The target is human NACHT, LRR and PYD domains-containing protein 4.

Target sequence: GSMAASFFSDFGLMWYLEELKKEEFRKFKEHLKQMTLQLELKQIPWTEVKKASREELANLLIKHYEEQQAWNITLRIFQKMDRKDLCMKVMRERTGYTKTYQAHAKQKFSRLE

Starting nanobody, numbered sequentially along the chain: QVQLQESGGGLVQAGGSLRLSCAASGRTSSIRYMGWFRKAPGKEREFVAAINWPSGKTYYADSVKGRFAFSRDNAKNTVYLQMNSLKPEDTAVYYCVARVRDDDSDDPSGSKDYWGQGTQVTVSS

Computed backbone of the complex, before any changes:
Amino acid sequence: GSMAASFFSDFGLMWYLEELKKEEFRKFKEHLKQMTLQLELKQIPWTEVKKASREELANLLIKHYEEQQAWNITLRIFQKMDRKDLCMKVMRERTGYTKTYQAHAKQKFSRLE
Amino acid sequence: QVQLQESGGGLVQAGGSLRLSCAASGRTSSIRYMGWFRKAPGKEREFVAAINWPSGKTYYADSVKGRFAFSRDNAKNTVYLQMNSLKPEDTAVYYCVARVRDDDSDDPSGSKDYWGQGTQVTVSS
Repeated sequence: GSMAASFFSDFGLMWYLEELKKEEFRKFKEHLKQMTLQLELKQIPWTEVKKASREELANLLIKHYEEQQAWNITLRIFQKMDRKDLCMKVMRERTGYTKTYQAHAKQKFSRLE
Repeated sequence: QVQLQESGGGLVQAGGSLRLSCAASGRTSSIRYMGWFRKAPGKEREFVAAINWPSGKTYYADSVKGRFAFSRDNAKNTVYLQMNSLKPEDTAVYYCVARVRDDDSDDPSGSKDYWGQGTQVTVSS
């Protein structure tokens, strides 16, 4: 057993990016550019991002940032886009991954008290 | 516009096998993906397996790779999930899903998902 991110490689990202309407997907790409700069991450060339389909972008995200970081970036962008419904859907359907992360964070905070 | 009917669930002992079926009817020509999700008591629904309908590429959750096999019968608009080496952890209601194009755009503009009623799989130790 891997971490609870069991299946959610490129398929999972693609699955949720396809729930964005055309205009929302364009905005997602713009948020991606801004957020990765703010997080000081290596930039995917804008020319590749701009022309990418939802499947192509999912592949690029995994290739450049690896699975865990690609998901963290994606969920943050969904929140910025007022698509918390997608964030909740991802968290529900990745329950094992989310529970492990939440448990780890809670343990850190309880240690500081 | 797409109706899905699952079958093949049941009770089986650990180590056993089951084969789930999902028959699609209605406007099946617009299907882009078909897949299986499952929901166990006290857990959220999680991905199990899927197929990109045009390309035939299949995807599996890590927890089922090597044990589950996805296949399809295009003539019957039916997909199958062969589940081998079943474990108690596989106990869940298994739902078939079909994702279709919402419109005729060159780029998908929001997908629409159709879900089956679910079929219970119970794996006893």

Nothing here is measured: every structure and every effect on binding is a model's prediction.

The R99→K mutant is predicted to bind more tightly than the parent sequence, here the starting nanobody. In CDR3, arginine lies against target W15, hydrogen-bonds to its backbone and forms a salt bridge with E19, close to the like charge of K89. Lysine gives up the hydrogen bond, keeps the rest and adds contact with target E18, as do binder R32 and R101. Binder F37 and E44 each lose a contact. The slimmer cation may let its neighbors settle around E18. This mutant becomes the parent sequence.

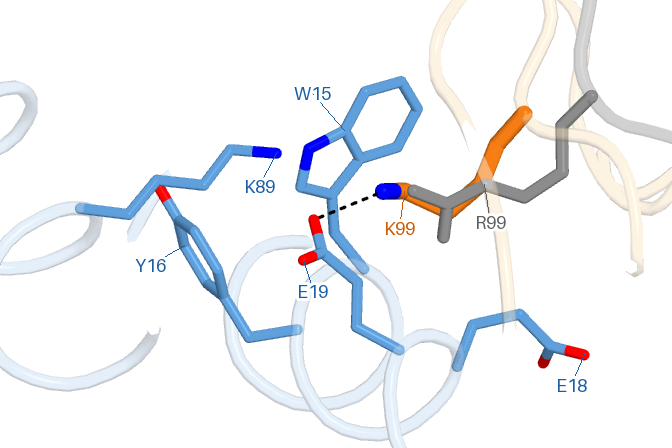
R99→K beside W15, E18, E19 and K89, with the old side chain gray, the new one orange and target residues blue. Each close-up shows one of several predicted models, with close polar atoms joined by dashes; the discussion ignores those that don't recur across predictions.

Consider K99→M. Relative to the parent sequence, predicted affinity is greatly lowered, and no reliable pose emerges. Methionine has roughly the reach of lysine but cannot form the salt bridge with target E19, which suggests that length alone is insufficient. K99 stays.

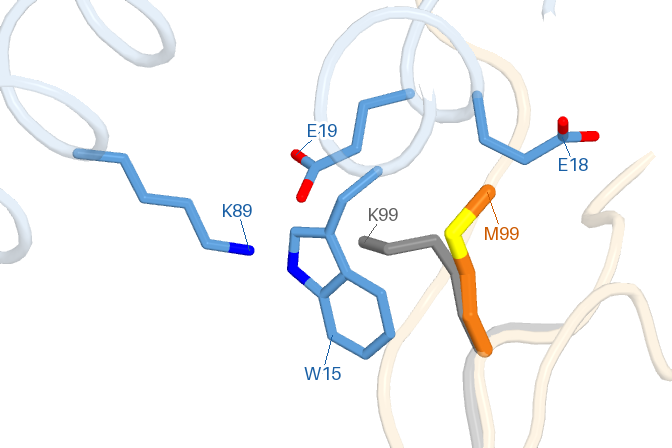
K99→M laid onto the earlier pose, with target W15, E18, E19 and K89.

The S109→Y mutant is computed to bind more weakly than the parent sequence. This CDR3 serine only grazes target E19, K21 and R83, whereas tyrosine rests against K22 and R54 in a shifted pose. Binder D107 gains contacts with target K22, but the R32 contact with target E18, the F47 contact with F7 and the N52 hydrogen bond to E55 disappear. Accommodating the ring seems to cost more than it returns, and serine is retained.

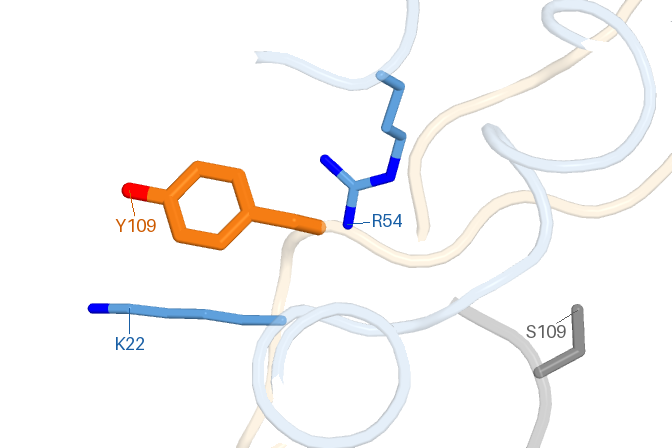
S109→Y with target K22 and R54, the old binder laid onto the new pose.

Relative to the parent sequence, D113→F is expected to bind far worse, and the model cannot place it with confidence. The CDR3 aspartate sits near the like charge of target E19 but forms a salt bridge with K89. Phenylalanine removes both interactions, and the lost bridge or the added bulk probably outweighs any relief from repulsion. D113 stays.

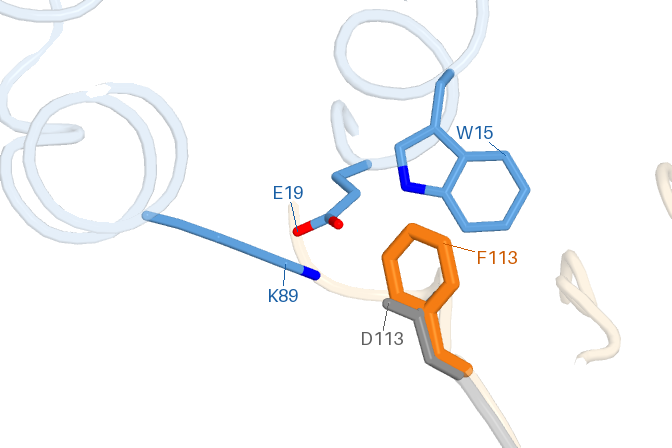
D113→F laid onto the earlier pose, with target W15, E19 and K89.

What Y59→E produces is much weaker predicted binding, with no dependable pose. The CDR2 tyrosine covers target F11 and M14 and hydrogen-bonds to E55. Glutamate would offer those nonpolar residues a charge in place of a ring and might repel E55 as well. The mutation is discarded.

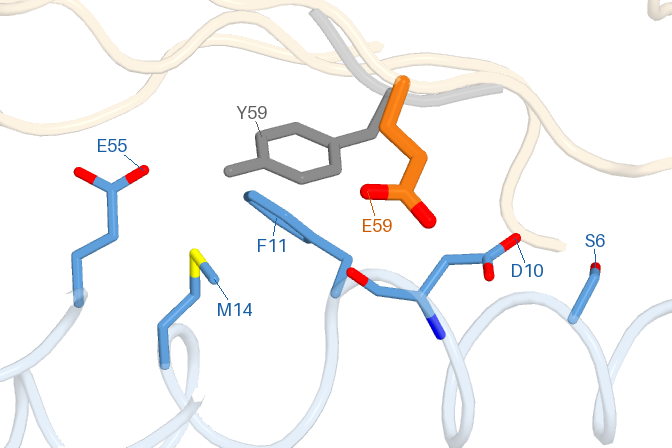
Y59→E laid onto the earlier pose, with target D10, F11, M14 and E55.

According to the prediction, the S111→Y mutant binds far worse than the parent sequence. Serine, in CDR3, nestles against target E18 and hydrogen-bonds to its backbone. The mutant's placement is uncertain, but so close an approach plausibly leaves no room for a ring. S111 is kept.

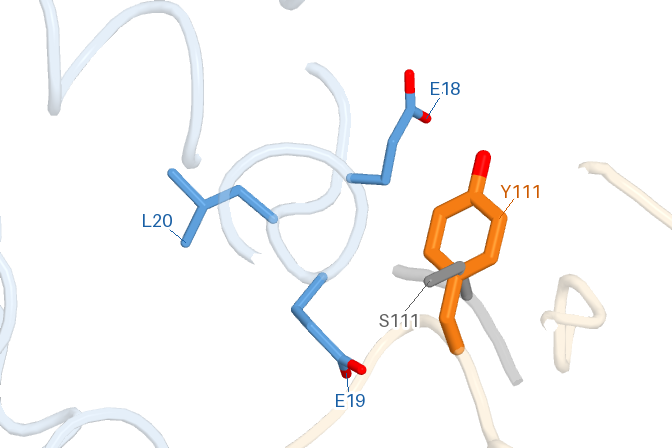
S111→Y with target E18, E19 and L20.

The Y33→V mutant is predicted to bind more tightly than the parent sequence. In CDR1, tyrosine touches target F11, M14, W15 and E18, and valine keeps the first three. Binder R101 also loses a contact with E18, but CDR2 gains at target E55: N52 and K57 lean against it, and S55 forms a hydrogen bond. A compact hydrophobic residue may serve the nonpolar patch while letting CDR2 approach. V33 joins K99 in the parent sequence.

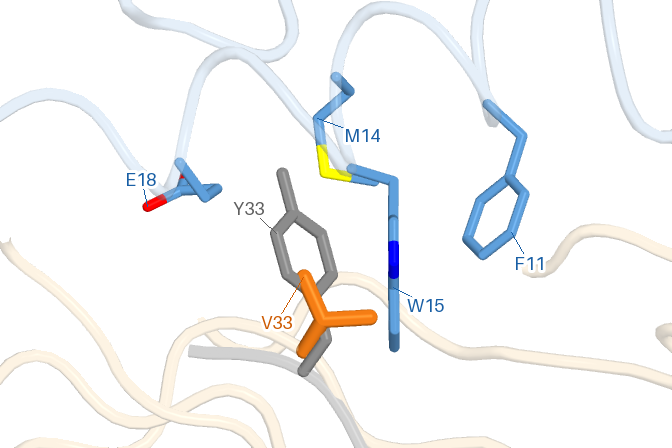
Y33→V with target F11, M14, W15 and E18.

Consider S55→Y. Computed affinity falls far below that of the parent sequence. The CDR2 serine hydrogen-bonds to target E55, which tyrosine scarcely touches, and binder R32 loses a contact with target E18. Tyrosine has a hydroxyl too, but probably holds it too far out to make the same bond. Serine stays.

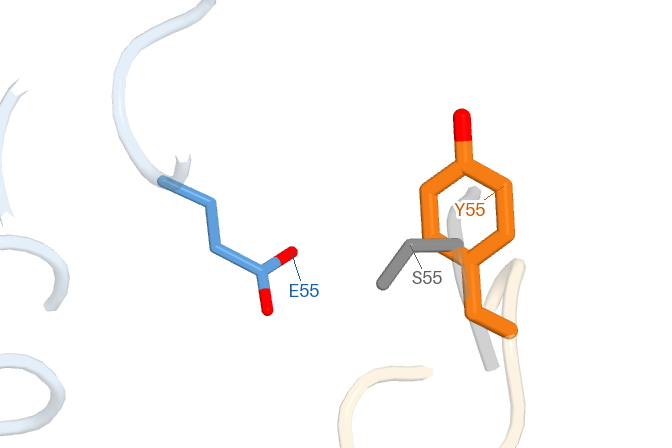
S55→Y with target E55.

The S109→L mutant is modelled as binding much more weakly than the parent sequence, without a credible pose. Serine only brushes target E19, L20 and R83, so lost contacts do not explain the result. Together with the tyrosine mutant, it suggests that this part of CDR3 prefers a small polar residue. S109 remains.

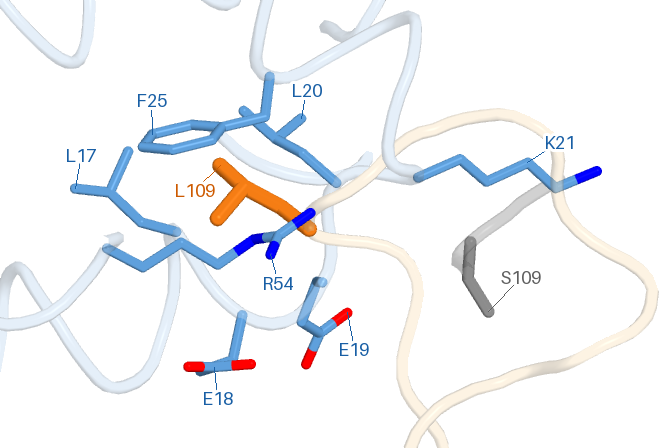
S109→L laid onto the earlier pose, with target E19, L20, K21 and R54.

Relative to the parent sequence, K99→Q is expected to bind far worse, and its pose is unresolved. Lysine touches target W15 and E18 and pairs with E19. Glutamine can donate hydrogen bonds but, like methionine, lacks a charge. The salt bridge available to both lysine and arginine is therefore the likely requirement, and K99 is kept.

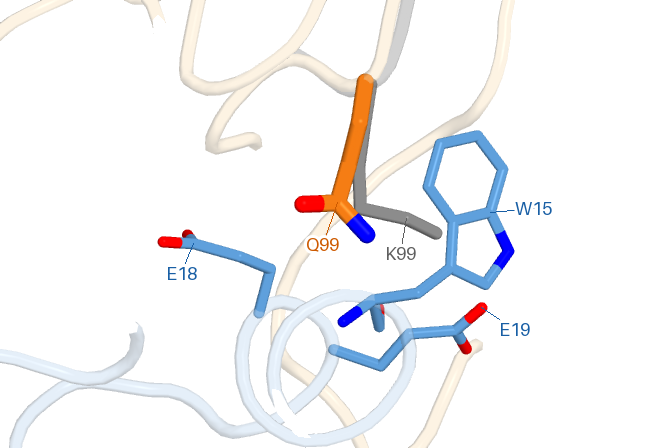
K99→Q laid onto the earlier pose, with target W15, E18 and E19.

What N52→D produces is a large predicted loss of binding, with no trustworthy pose. The CDR2 asparagine rests against target E55. Aspartate is nearly the same shape, so the likely difficulty is a negative charge placed beside that glutamate. The mutation is dropped.

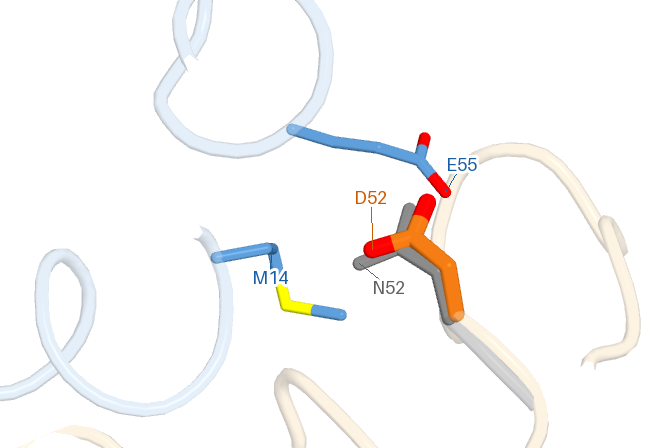
N52→D laid onto the earlier pose, with target M14 and E55.

According to the prediction, the R101→N mutant binds better than the parent sequence. The CDR3 arginine forms a salt bridge with target E18 but also presses against the like-charged R54. Asparagine instead hydrogen-bonds to the backbone of target E18 and L20. Binder D103 gains a salt bridge with R54 and V33 reaches E18, although binder R32 now lies near R54. The new bonds and the removal of one crowded positive charge appear to repay the lost bridge. N101 is carried into the parent sequence.

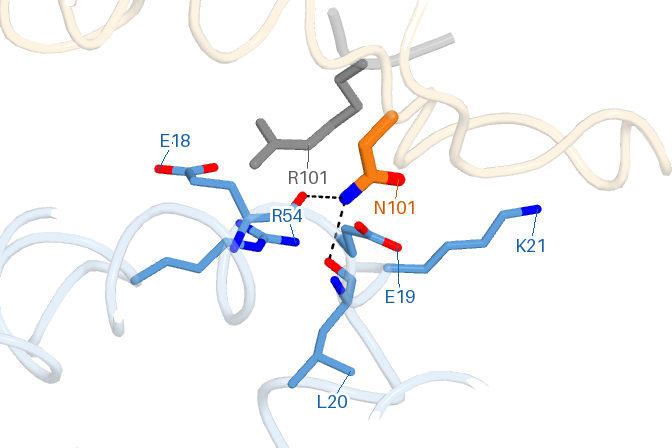
R101→N with target E18, L20 and R54.

The K57→I mutant is predicted to bind more weakly than the parent sequence. Either side chain at this CDR2 position touches target E55. Binder V33 and F37 gain contacts with target F11 and F7, respectively, but V33 and N52 lose their hold on E18, and the bridge from D103 to target R54 breaks. Lysine may suit the acidic surroundings better, though it forms no salt bridge itself. K57 stays.

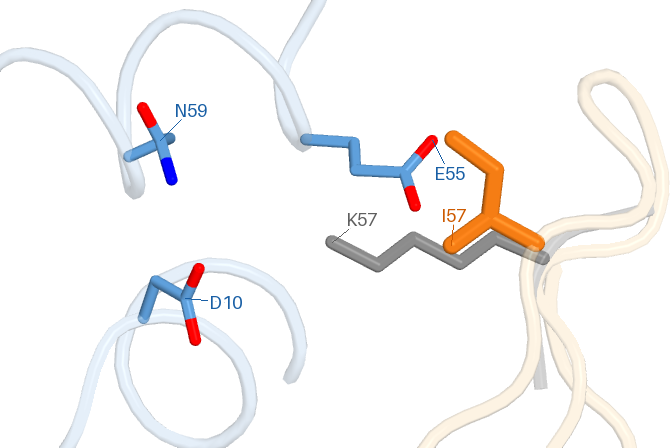
K57→I with target D10, E55 and N59.

Consider N52→A. Predicted affinity is sharply lowered relative to the parent sequence, and no pose is convincing. Asparagine now hydrogen-bonds to target E18 as well as touching E55. Neither alanine nor aspartate can normally donate a side-chain hydrogen bond, so the neutral amide seems well matched to these two glutamates. N52 is retained.

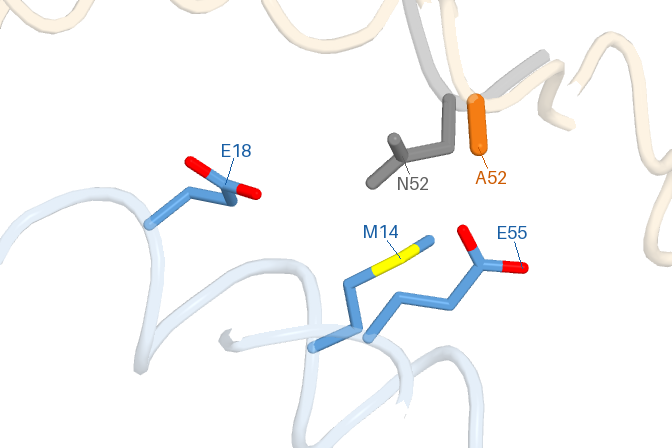
N52→A with target M14, E18 and E55.

The S55→F mutant is computed to bind much more weakly than the parent sequence and cannot be placed reliably. Phenylalanine has no hydroxyl to replace the serine's hydrogen bond to target E55. Since tyrosine also fares badly, the site probably needs a donor that is small. Serine stays.

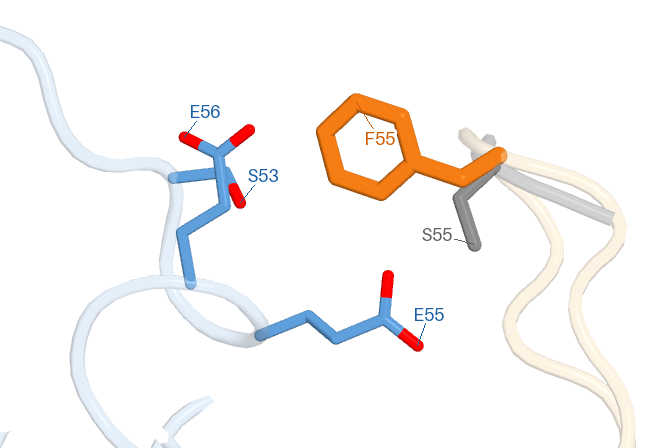
S55→F laid onto the earlier pose, with target S53, E55 and E56.

Relative to the parent sequence, V33→P is expected to bind far worse. Proline keeps the valine's contacts with target M14, W15 and E18 and adds F11, so its own contacts do not explain the loss. Binder N52 moves its hydrogen bond from target E18 to E55, while Y59 and K99 lose close contact with E55 and E19, respectively. Proline's constrained backbone may disturb the surrounding loops. V33 is kept.

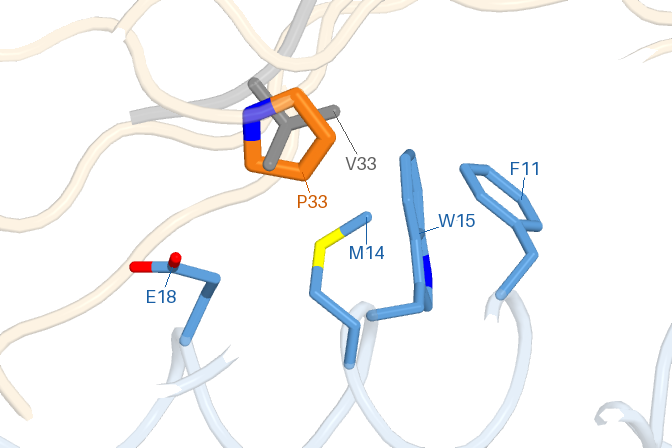
V33→P with target F11, M14, W15 and E18.

What R32→L produces is much weaker predicted binding. The CDR1 arginine forms a salt bridge with target E18, despite lying near R54. Leucine still touches E18 but cannot pair with it, and binder V33 and N52 lose their contacts there, while K99 fits less closely against target E19. The bridge appears to anchor its neighbors, so R32 stays.

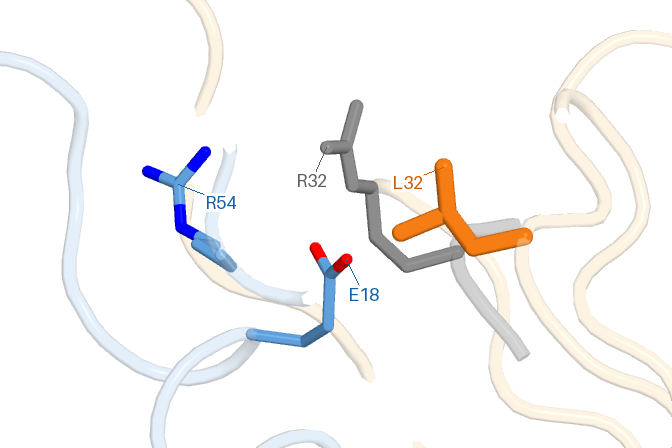
R32→L with target E18 and R54.

The best design overall carries Y33→V, R99→K and R101→N. It is predicted to bind far better than the starting nanobody, with a confidently modelled interface.

Final sequence: QVQLQESGGGLVQAGGSLRLSCAASGRTSSIRVMGWFRKAPGKEREFVAAINWPSGKTYYADSVKGRFAFSRDNAKNTVYLQMNSLKPEDTAVYYCVAKVNDDDSDDPSGSKDYWGQGTQVTVSS

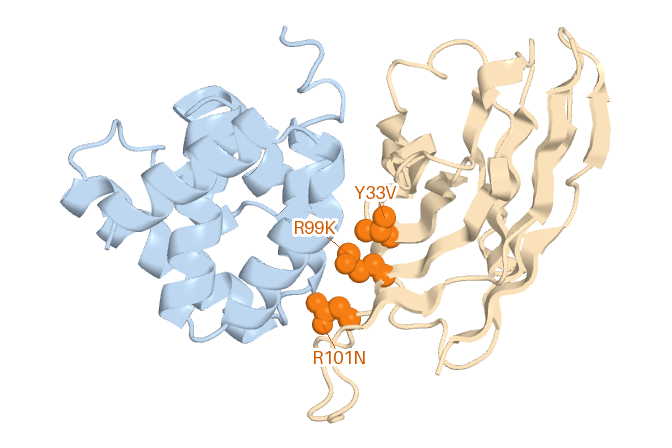
The final complex, with the target pale blue, the binder pale orange and the side chains that differ from the start as orange spheres.

The predictions favor a binder that covers the target's nonpolar F7, F8, F11, M14 and W15 and matches the charges around them. The cover comes from a compact valine at binder position 33, a tyrosine at 59, and F37, F47, A50 and V97, the last four untested by mutation. Positive side chains at binder positions 32 and 99 pair with target E18 and E19, with lysine preferred at 99, while binder D103 and D113 pair with target R54 and K89. Small neutral donors supply hydrogen bonds: binder N52 to target E18, S55 to E55, and N101 to the backbone of E18 and L20.

The predictions disfavor removing the charge at binder positions 32, 57, 99 or 113, placing acids at 52 or 59 near target E55, and crowding target R54 with an arginine at 101. They also argue against proline at binder position 33, alanine at 52, and bulky replacements for the serines at 55, 109 and 111.